The nanobody covered a patch built around one helix of its target, together with the loops, strands and short helical stretch beside it. That target was the small subunit of molybdopterin synthase from Nitrososphaeria. All structures were computed, and every statement about binding comes from a prediction of the interface, not a measurement.

Target sequence: MTSQLMPKIRVTVLYFAQIHETTRKKQETMELSTNTSIKDLVSIILTRYPNIKNIKNVKISVNYHIVNSNSNPILKNDDEVALLPPISGG

Starting nanobody: QWQLVESGGGLVQAGGSLRLSCTASGFISSINTVGWYRQTAGNEREWVAFIDSRGGTYYADSVKGRFTISRDNAKNTVYLQMNSLKPEDTAVYYCATLTMSDDPEFSWGQGTPVTVSS

In silico complex, binder last:
Amino acid sequence: MTSQLMPKIRVTVLYFAQIHETTRKKQETMELSTNTSIKDLVSIILTRYPNIKNIKNVKISVNYHIVNSNSNPILKNDDEVALLPPISGG
Amino acid sequence: QWQLVESGGGLVQAGGSLRLSCTASGFISSINTVGWYRQTAGNEREWVAFIDSRGGTYYADSVKGRFTISRDNAKNTVYLQMNSLKPEDTAVYYCATLTMSDDPEFSWGQGTPVTVSS
């Protein structure tokens, strides 16, 4: 069946603080190609929500573990990815 | 830095079709995600569709089943086929690509106006 030639994974993305405000969603499920990395996912999110600002200061977690800025892991089915902007003192 | 040029906009009757093109001068092969957006006066740009570097396609709910995004890598061009157009599709349509660097940055085209008459 030709619609199944592009295998997919499903991940859940969680949006906090100003990212939640910009997307107007607390979370969403995304279908992504296999071999999608965290940087690929960030590109997809920014493309869908171009008004997200200051992404360079956003920490990202996968399954409750913060992803080191020097790493770019490949996502797996059912991964939970949180976009964690810095805590504002103001 | 490359330039993006939209074309294919115009005036069309409701129910009609248009195909928009987004052509990049310079290097913008399959390594970039390309999106289409639209804007009416006084409003923020609204996401319409995008195609990722692997050819995956994504659509806003308002256009699913009517619009199709595709890529021709040989021509360095992304297309938006718009069918079954409605007056509410009237907008200026922009394409954009995202450069992933330390501080990700969008490159926007100049826009191509689309008017759908009732």
């Amino acid at each position: 069946m030709t619609s199944q030639l592009m295998p997919k994974i499903r991940v859940t993305v969680l949006y906090f603080a100003q990212i939640h405000e910009t997307t107007r969603k607390k979370q969403e499920t995304m279908e992504l190609s296999t071999n999608t990395s965290i940087k690929d996912l960030v590109s997809i999110i920014l493309t869908r929500y171009p008004n997200i600002k200051n992404i360079k200061n956003v920490k990202i977690s996968v399954n409750y573990h913060i992803v080191n800025s020097n790493s770019n892991p490949i996502l797996k089915n059912d991964d939970e990815v949180a976009l964690l902007p810095p805590i504002s003192g103001g | 830095q490359w330039q993006l040029v939209e074309s294919g906009g115009g005036l069309v009757q409701a129910g009609g079709s248009l195909r928009l093109s987004c052509t990049a001068s310079g290097f913008i092969s399959s390594i970039n995600t390309v999106g289409w957006y639209r804007q009416t006066a006084g409003n923020e740009r609204e996401w319409v569709a995008f195609i990722d570097s692997r050819g995956g396609t994504y659509y806003a709910d308002s256009v699913k089943g009517r619009f199709t995004i595709s890529r021709d890598n040989a021509k360095n061009t992304v297309y938006l086929q718009m069918n079954s157009l409605k007056p509410e599709d009237t907008a200026v349509y922009y394409c954009a690509t995202l450069t992933m660097s330390d501080d990700p940055e969008f490159s926007w085209g100049q826009g191509t106006p689309v008017t759908v008459s009732s």

Residues are numbered sequentially along each chain, not by an antibody scheme, and every change was made in the binder. In the starting model, T33 in the binder's CDR1, F50 in CDR2, and L98, M100 and F106 in CDR3 gathered around the target helix bearing S43, I44, L46 and T47. The binder's framework residues Y37, W47 and W108 covered the end of that helix and the following loop, while its R54 and D103 formed salt bridges with the target's D40 and K56.

## Mutant 1: P104G

P104G was predicted to diminish binding sharply. This CDR3 proline had rested against the target's L46 and I55, and with glycine the nanobody could not be placed reliably. Glycine offers no side chain to these hydrophobic residues and also loosens the backbone, so either effect may have contributed.

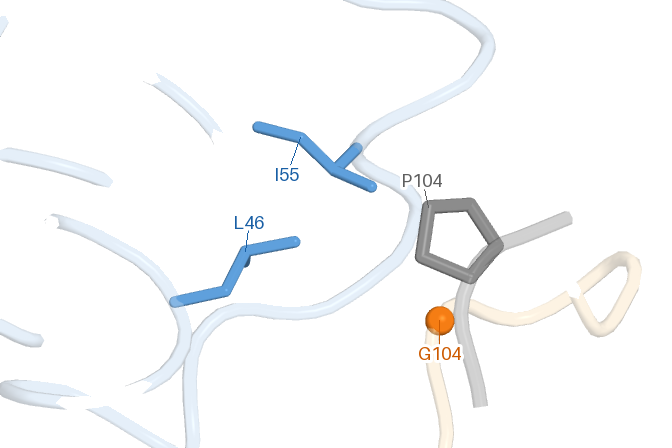
P104G beside the target's L46 and I55, with the old side chain gray, the new residue orange and target residues blue. Throughout, dashed lines are the polar contacts of just the one model drawn; only those that persist from model to model count as bonds in the text.

## Mutant 2: R54Y and P104G

Combining R54Y with P104G gave a large predicted loss against the starting design. In CDR2, R54 had hydrogen-bonded to the target's T36 and the backbone of N35, besides pairing with D40. No dependable pose emerged, but P104G had done that alone, so the tyrosine's effect could not be read.

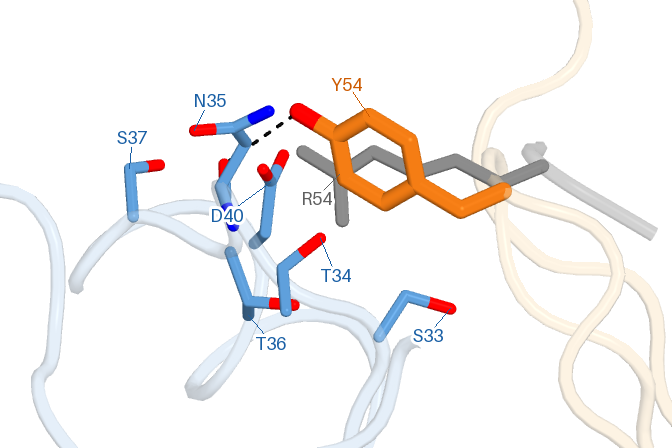
R54Y near the target's N35, T36 and D40.

## Mutant 3: T33V and R54Y

With T33V and R54Y, the modelled interface deteriorated. Valine kept threonine's contact with the target's T47 but lacked the hydroxyl that had bonded to S43. Tyrosine lay against the target's S33 and N35 and kept the backbone hydrogen bond, while giving up the links to T36 and D40. Both changes removed polar interactions, and either could have been costly.

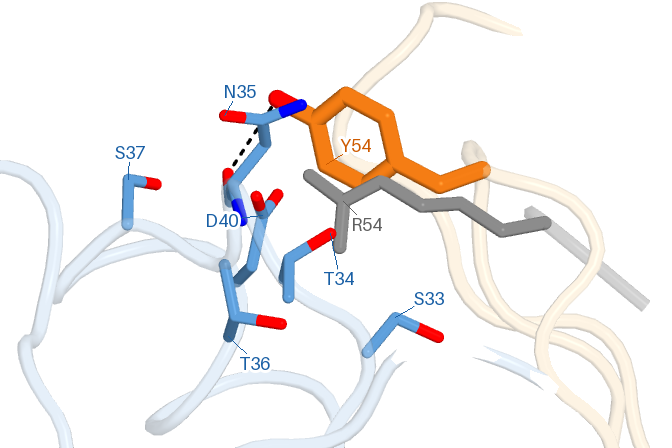
R54Y alongside the target's S33, N35, T36 and D40.

## Mutant 4: G55F and D103L

A large predicted loss followed from G55F and D103L, and the binding mode became uncertain. The binder's G55 had made no lasting contact, whereas D103 had paired with the target's K56. Leucine cannot form that salt bridge, and phenylalanine may have strained CDR2, but their effects were not separated.

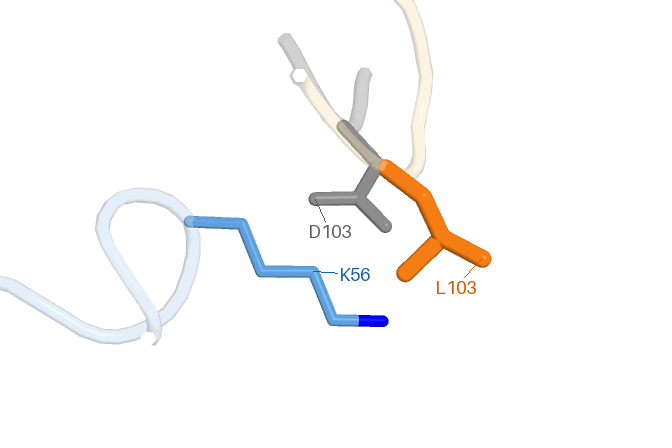
D103L and the target's K56.

## Mutant 5: F50W and P104W

F50W and P104W together were predicted to diminish binding greatly. The binder's F50 had touched the target's I44, T47 and R48, and P104 had met L46 and I55. Two tryptophans may have been too bulky for these occupied sites, although there was no trustworthy pose in which to check.

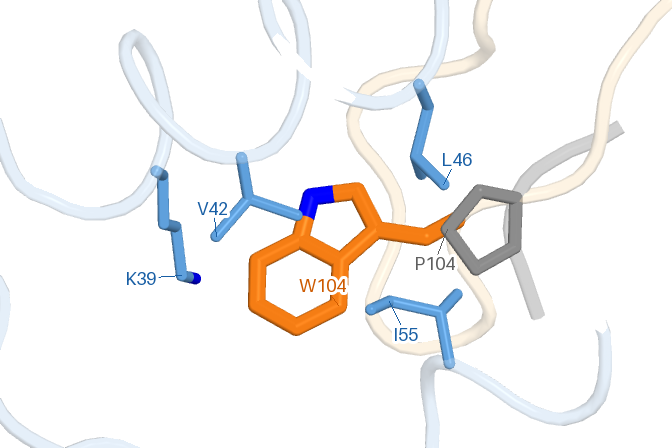
P104W among the target's K39, V42, L46 and I55.

## Mutant 6: G56V and P104V

The modelled interface deteriorated with G56V and P104V. The binder's G56 had no stable contact to lose, while P104 had supplied packing against the target's L46 and I55. Valine branches close to the backbone and might have distorted either loop, but the complex was too uncertain to tell.

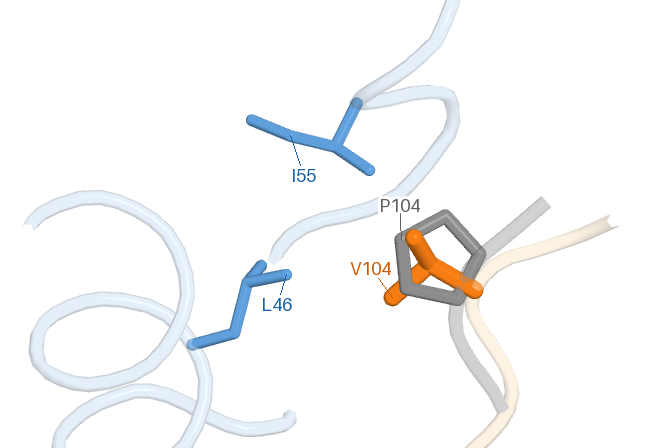
P104V next to the target's L46 and I55.

## Mutant 7: G56M

G56M was predicted to boost binding. Where glycine had held no steady contact, methionine reached from CDR2 to K8, L32 and S33 on the target's strands. Its long, flexible side chain probably helped by burying surface beside the central helix. The change was carried forward, making this the best design so far.

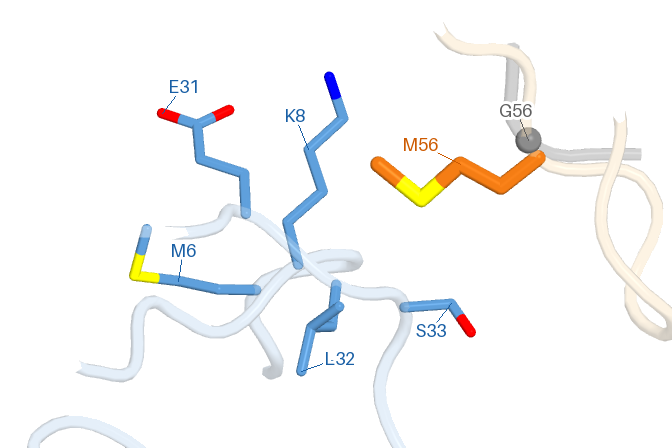
G56M with the target's K8, E31, L32 and S33.

## Mutant 8: S53I and M56Y

S53I with M56Y brought a large predicted loss relative to mutant 7. The binder's S53 had not engaged the target consistently, but M56 had lain across its K8, L32 and S33. No reliable pose remained. A rigid ring may fit those strands less easily than methionine, though the isoleucine could also have been responsible.

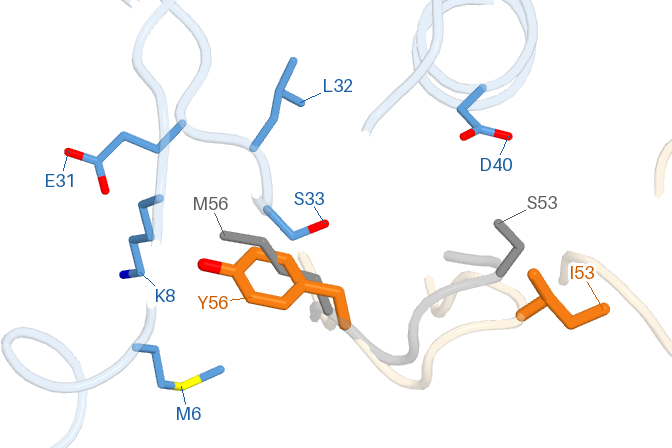
M56Y and S53I near the target's K8, L32, S33 and D40.

## Mutant 9: T33A and S53N

After T33A and S53N, the modelled interface deteriorated markedly. Alanine lost both the hydrogen bond to the target's S43 and the packing against T47, while asparagine, like the serine before it, made no lasting contact. New contacts from the binder's W47 and M100 did not compensate. Losing threonine was the likelier cause, consistent with mutant 3, but neither mutant isolated it.

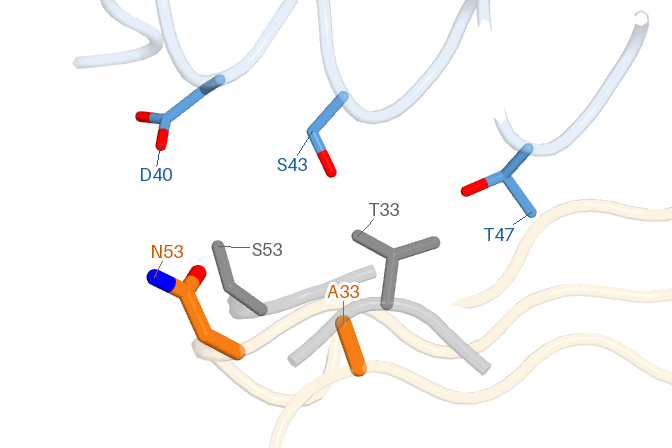
T33A and S53N with the target's D40, S43 and T47.

## Mutant 10: M100Y

M100Y produced a predicted loss. This CDR3 methionine had leaned on the target's V42 and S43, whereas tyrosine found no steady partner. The hydrogen bond from the binder's T33 to the target's S43 also disappeared, suggesting that the ring disturbed the neighbouring fit.

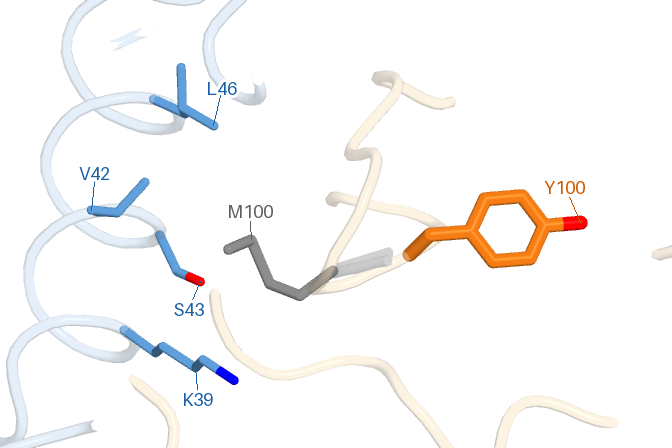
M100Y beside the target's K39, V42, S43 and L46.

## Mutant 11: G35K and L98R

G35K and L98R were predicted to diminish binding severely, and left no credible pose. The binder's G35 had only grazed the target's T47, and L98 had sat against S43 and L46. Long, positively charged side chains were probably hard to bury over this uncharged part of the helix, though neither was tested alone.

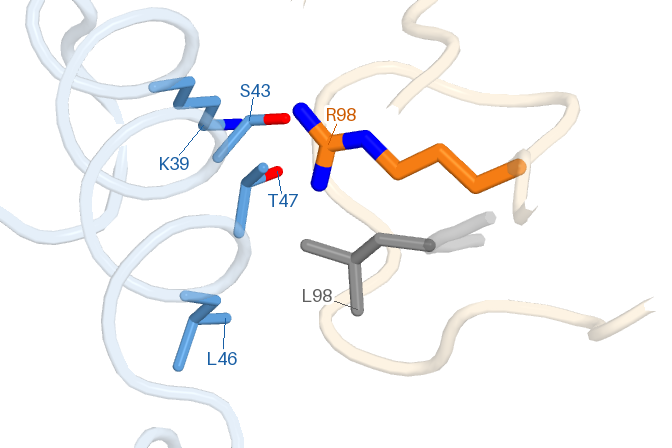
L98R near the target's K39, S43, L46 and T47.

## Mutant 12: D103G

The modelled interface deteriorated with D103G. In the best design so far, the aspartate had touched the target's K56. Glycine made no stable contact, and the binder's M100 also lost touch with the target's S43. Removing a negative charge near lysine, loosening CDR3, or both could explain the result.

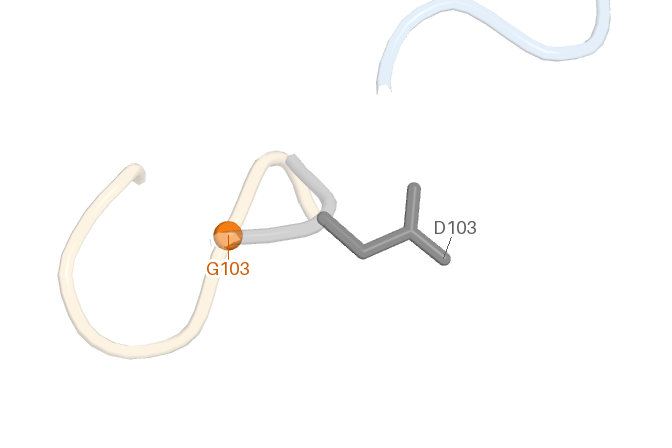
D103G, with the old binder laid onto the new pose and no target residue close enough to draw.

## Mutant 13: D52F

D52F led to a large predicted loss. In CDR2, aspartate had touched the target's I44, and phenylalanine reached D40 and S43 as well. Meanwhile, the binder's Y58 gained contact with the target's I44, but its R54 and M56 lost their packing against the target's N35 and K8, respectively. The ring may have displaced useful neighbours, so added local contact was a poor guide.

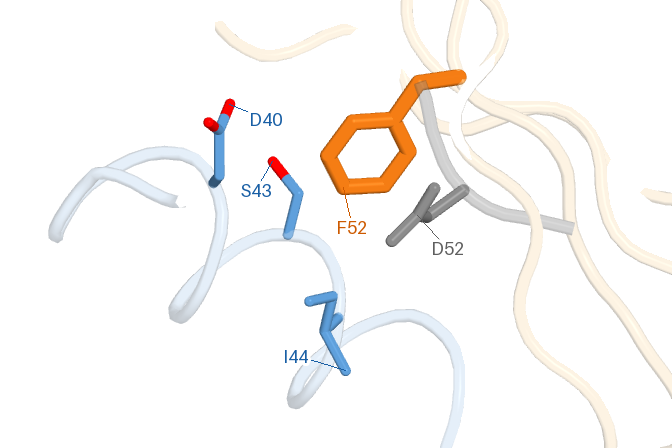
D52F against the target's D40, S43 and I44.

## Mutant 14: F50I and P104M

With F50I and P104M, the modelled interface improved. Isoleucine kept contact with the target's T47 and R48 but relinquished I44, which the binder's Y58 now touched, and the binder's T33 gained packing against the target's S43. In CDR3, methionine retained proline's contact with the target's I55 but not L46, and M100 let go of the target's V42.

The smaller residue at binder position 50 may have let its neighbours settle onto the helix, although this pair alone could not assign credit. Both changes joined M56 in the best design so far.

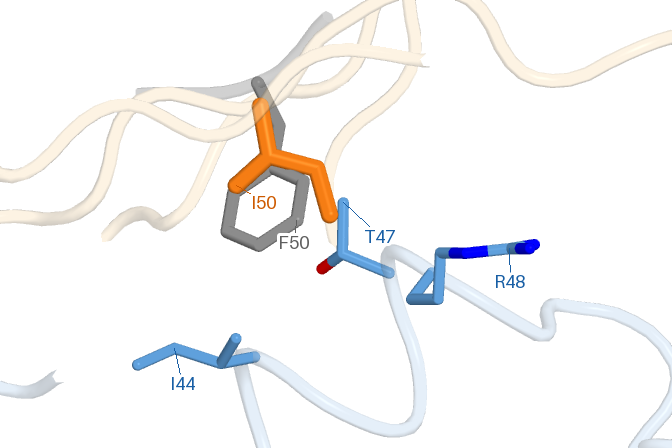
F50I beside the target's I44, T47 and R48.

## Mutant 15: I50F

The reversal I50F was predicted to diminish binding strongly compared with mutant 14. Phenylalanine regained the target's I44 but lost R48. The binder's D52 and Y58 both came away from I44, and its T33 no longer packed against the target's S43. This isolated the value of isoleucine, at least with M104 present, and supported the idea that the ring crowded its neighbours.

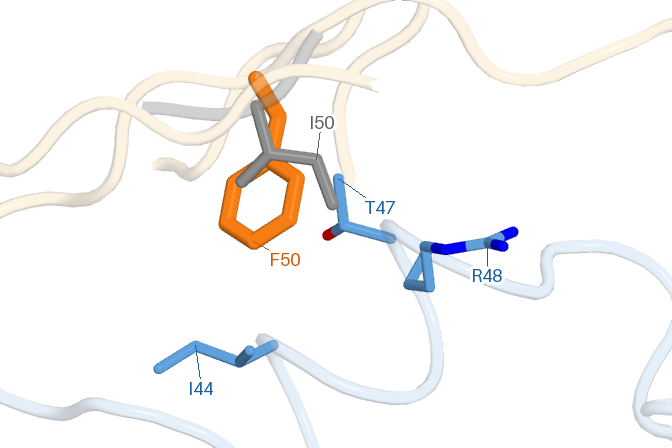
I50F with the target's I44, T47 and R48.

## Mutant 16: M56G

Restoring glycine with M56G gave a predicted loss. Methionine's contacts with the target's K8, E31, L32 and S33 vanished, as did a hydrogen bond from the binder's Y58 to the backbone of E31. The binder's R54 moved from the target's N35 toward T36 and D40. As in mutant 7, methionine appeared to help by anchoring CDR2 on the strands.

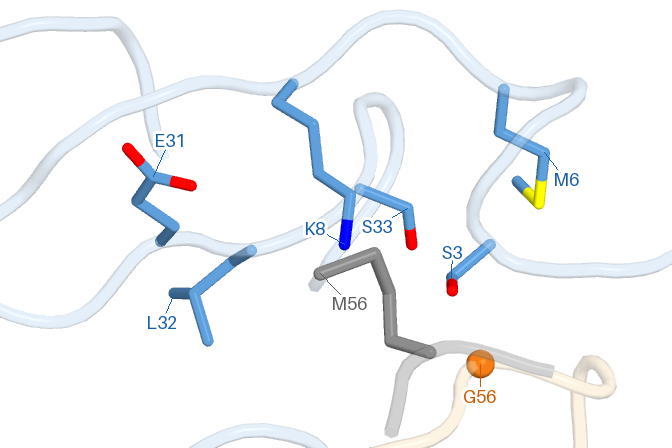
M56G near the target's K8, E31, L32 and S33.

## Mutant 17: D52N and F106R

D52N and F106R made the modelled interface deteriorate greatly. The binder's F106 had covered the target's L46, T47 and P50, and arginine held none of them. Asparagine merely brushed the target's D40, where aspartate had touched I44. The nanobody shifted, drawing its M56 away from the target's K8 and E31. A charge probably suited the largely nonpolar patch poorly, but D52N may have shared the blame.

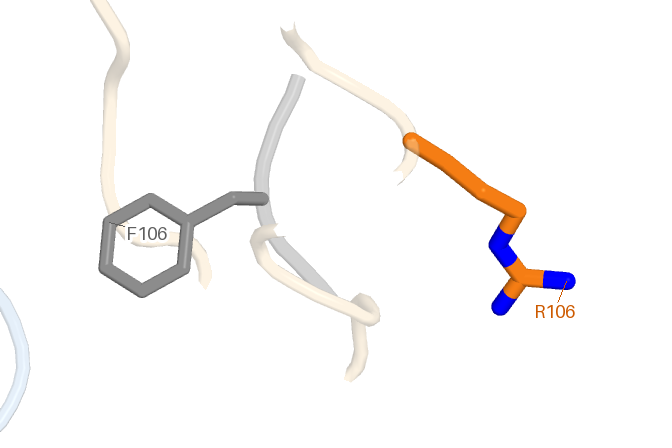
F106R, with the old binder superposed on the new pose and no target residue near enough to show.

## Mutant 18: F106Y

F106Y resulted in a large predicted loss. Tyrosine preserved the packing against the target's L46, T47 and P50 and added a hydrogen bond to the backbone of L46. Across the interface, the binder's R54 traded the target's N35 for S33 and T36, and M56 lost the target's E31. The contacts did not clearly explain so large an effect, though burying a hydroxyl can cost more than its hydrogen bond repays.

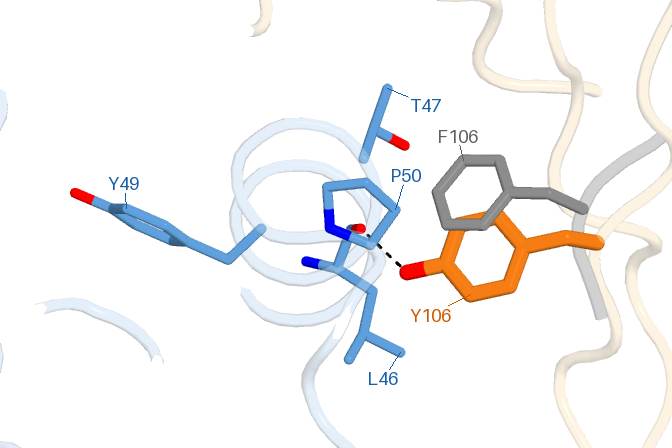
F106Y among the target's L46, T47, Y49 and P50.

## The final design

The best design overall was mutant 14, carrying F50I, G56M and P104M. Its interface was modelled with confidence and represented a large predicted gain over the start.

Final sequence: QWQLVESGGGLVQAGGSLRLSCTASGFISSINTVGWYRQTAGNEREWVAIIDSRGMTYYADSVKGRFTISRDNAKNTVYLQMNSLKPEDTAVYYCATLTMSDDMEFSWGQGTPVTVSS

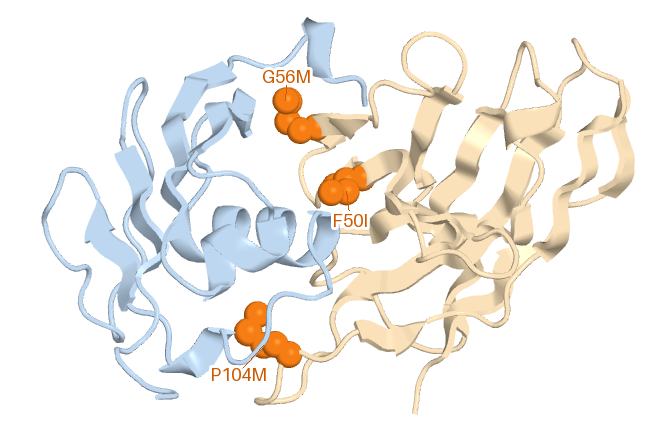
The whole final complex, with the target pale blue, the binder pale orange and the side chains from F50I, G56M and P104M as orange spheres.

## What this target wants from a binder

The predictions favored close, mostly nonpolar packing around the target's central helix. On the binder, that meant isoleucine rather than phenylalanine at 50, methionine rather than tyrosine at 100, and phenylalanine at 106, with L98 and the framework aromatics Y37, W47 and W108 retained. Methionine at 56 extended the interface onto the target's strands. Proline or methionine at 104 reached the target's I55, although methionine's own benefit was never isolated.

They also favored keeping the binder's polar partners: D103 opposite the target's K56 and, on evidence from paired changes only, T33 for the target's S43 and R54 for its N35 and D40.

The changes to avoid, by these predictions, were glycine at binder positions 103 or 104, phenylalanine at 52, and even an added hydroxyl at 106. Positive charges at 35, 98 or 106 also looked unfavorable, though each was tried only alongside another change.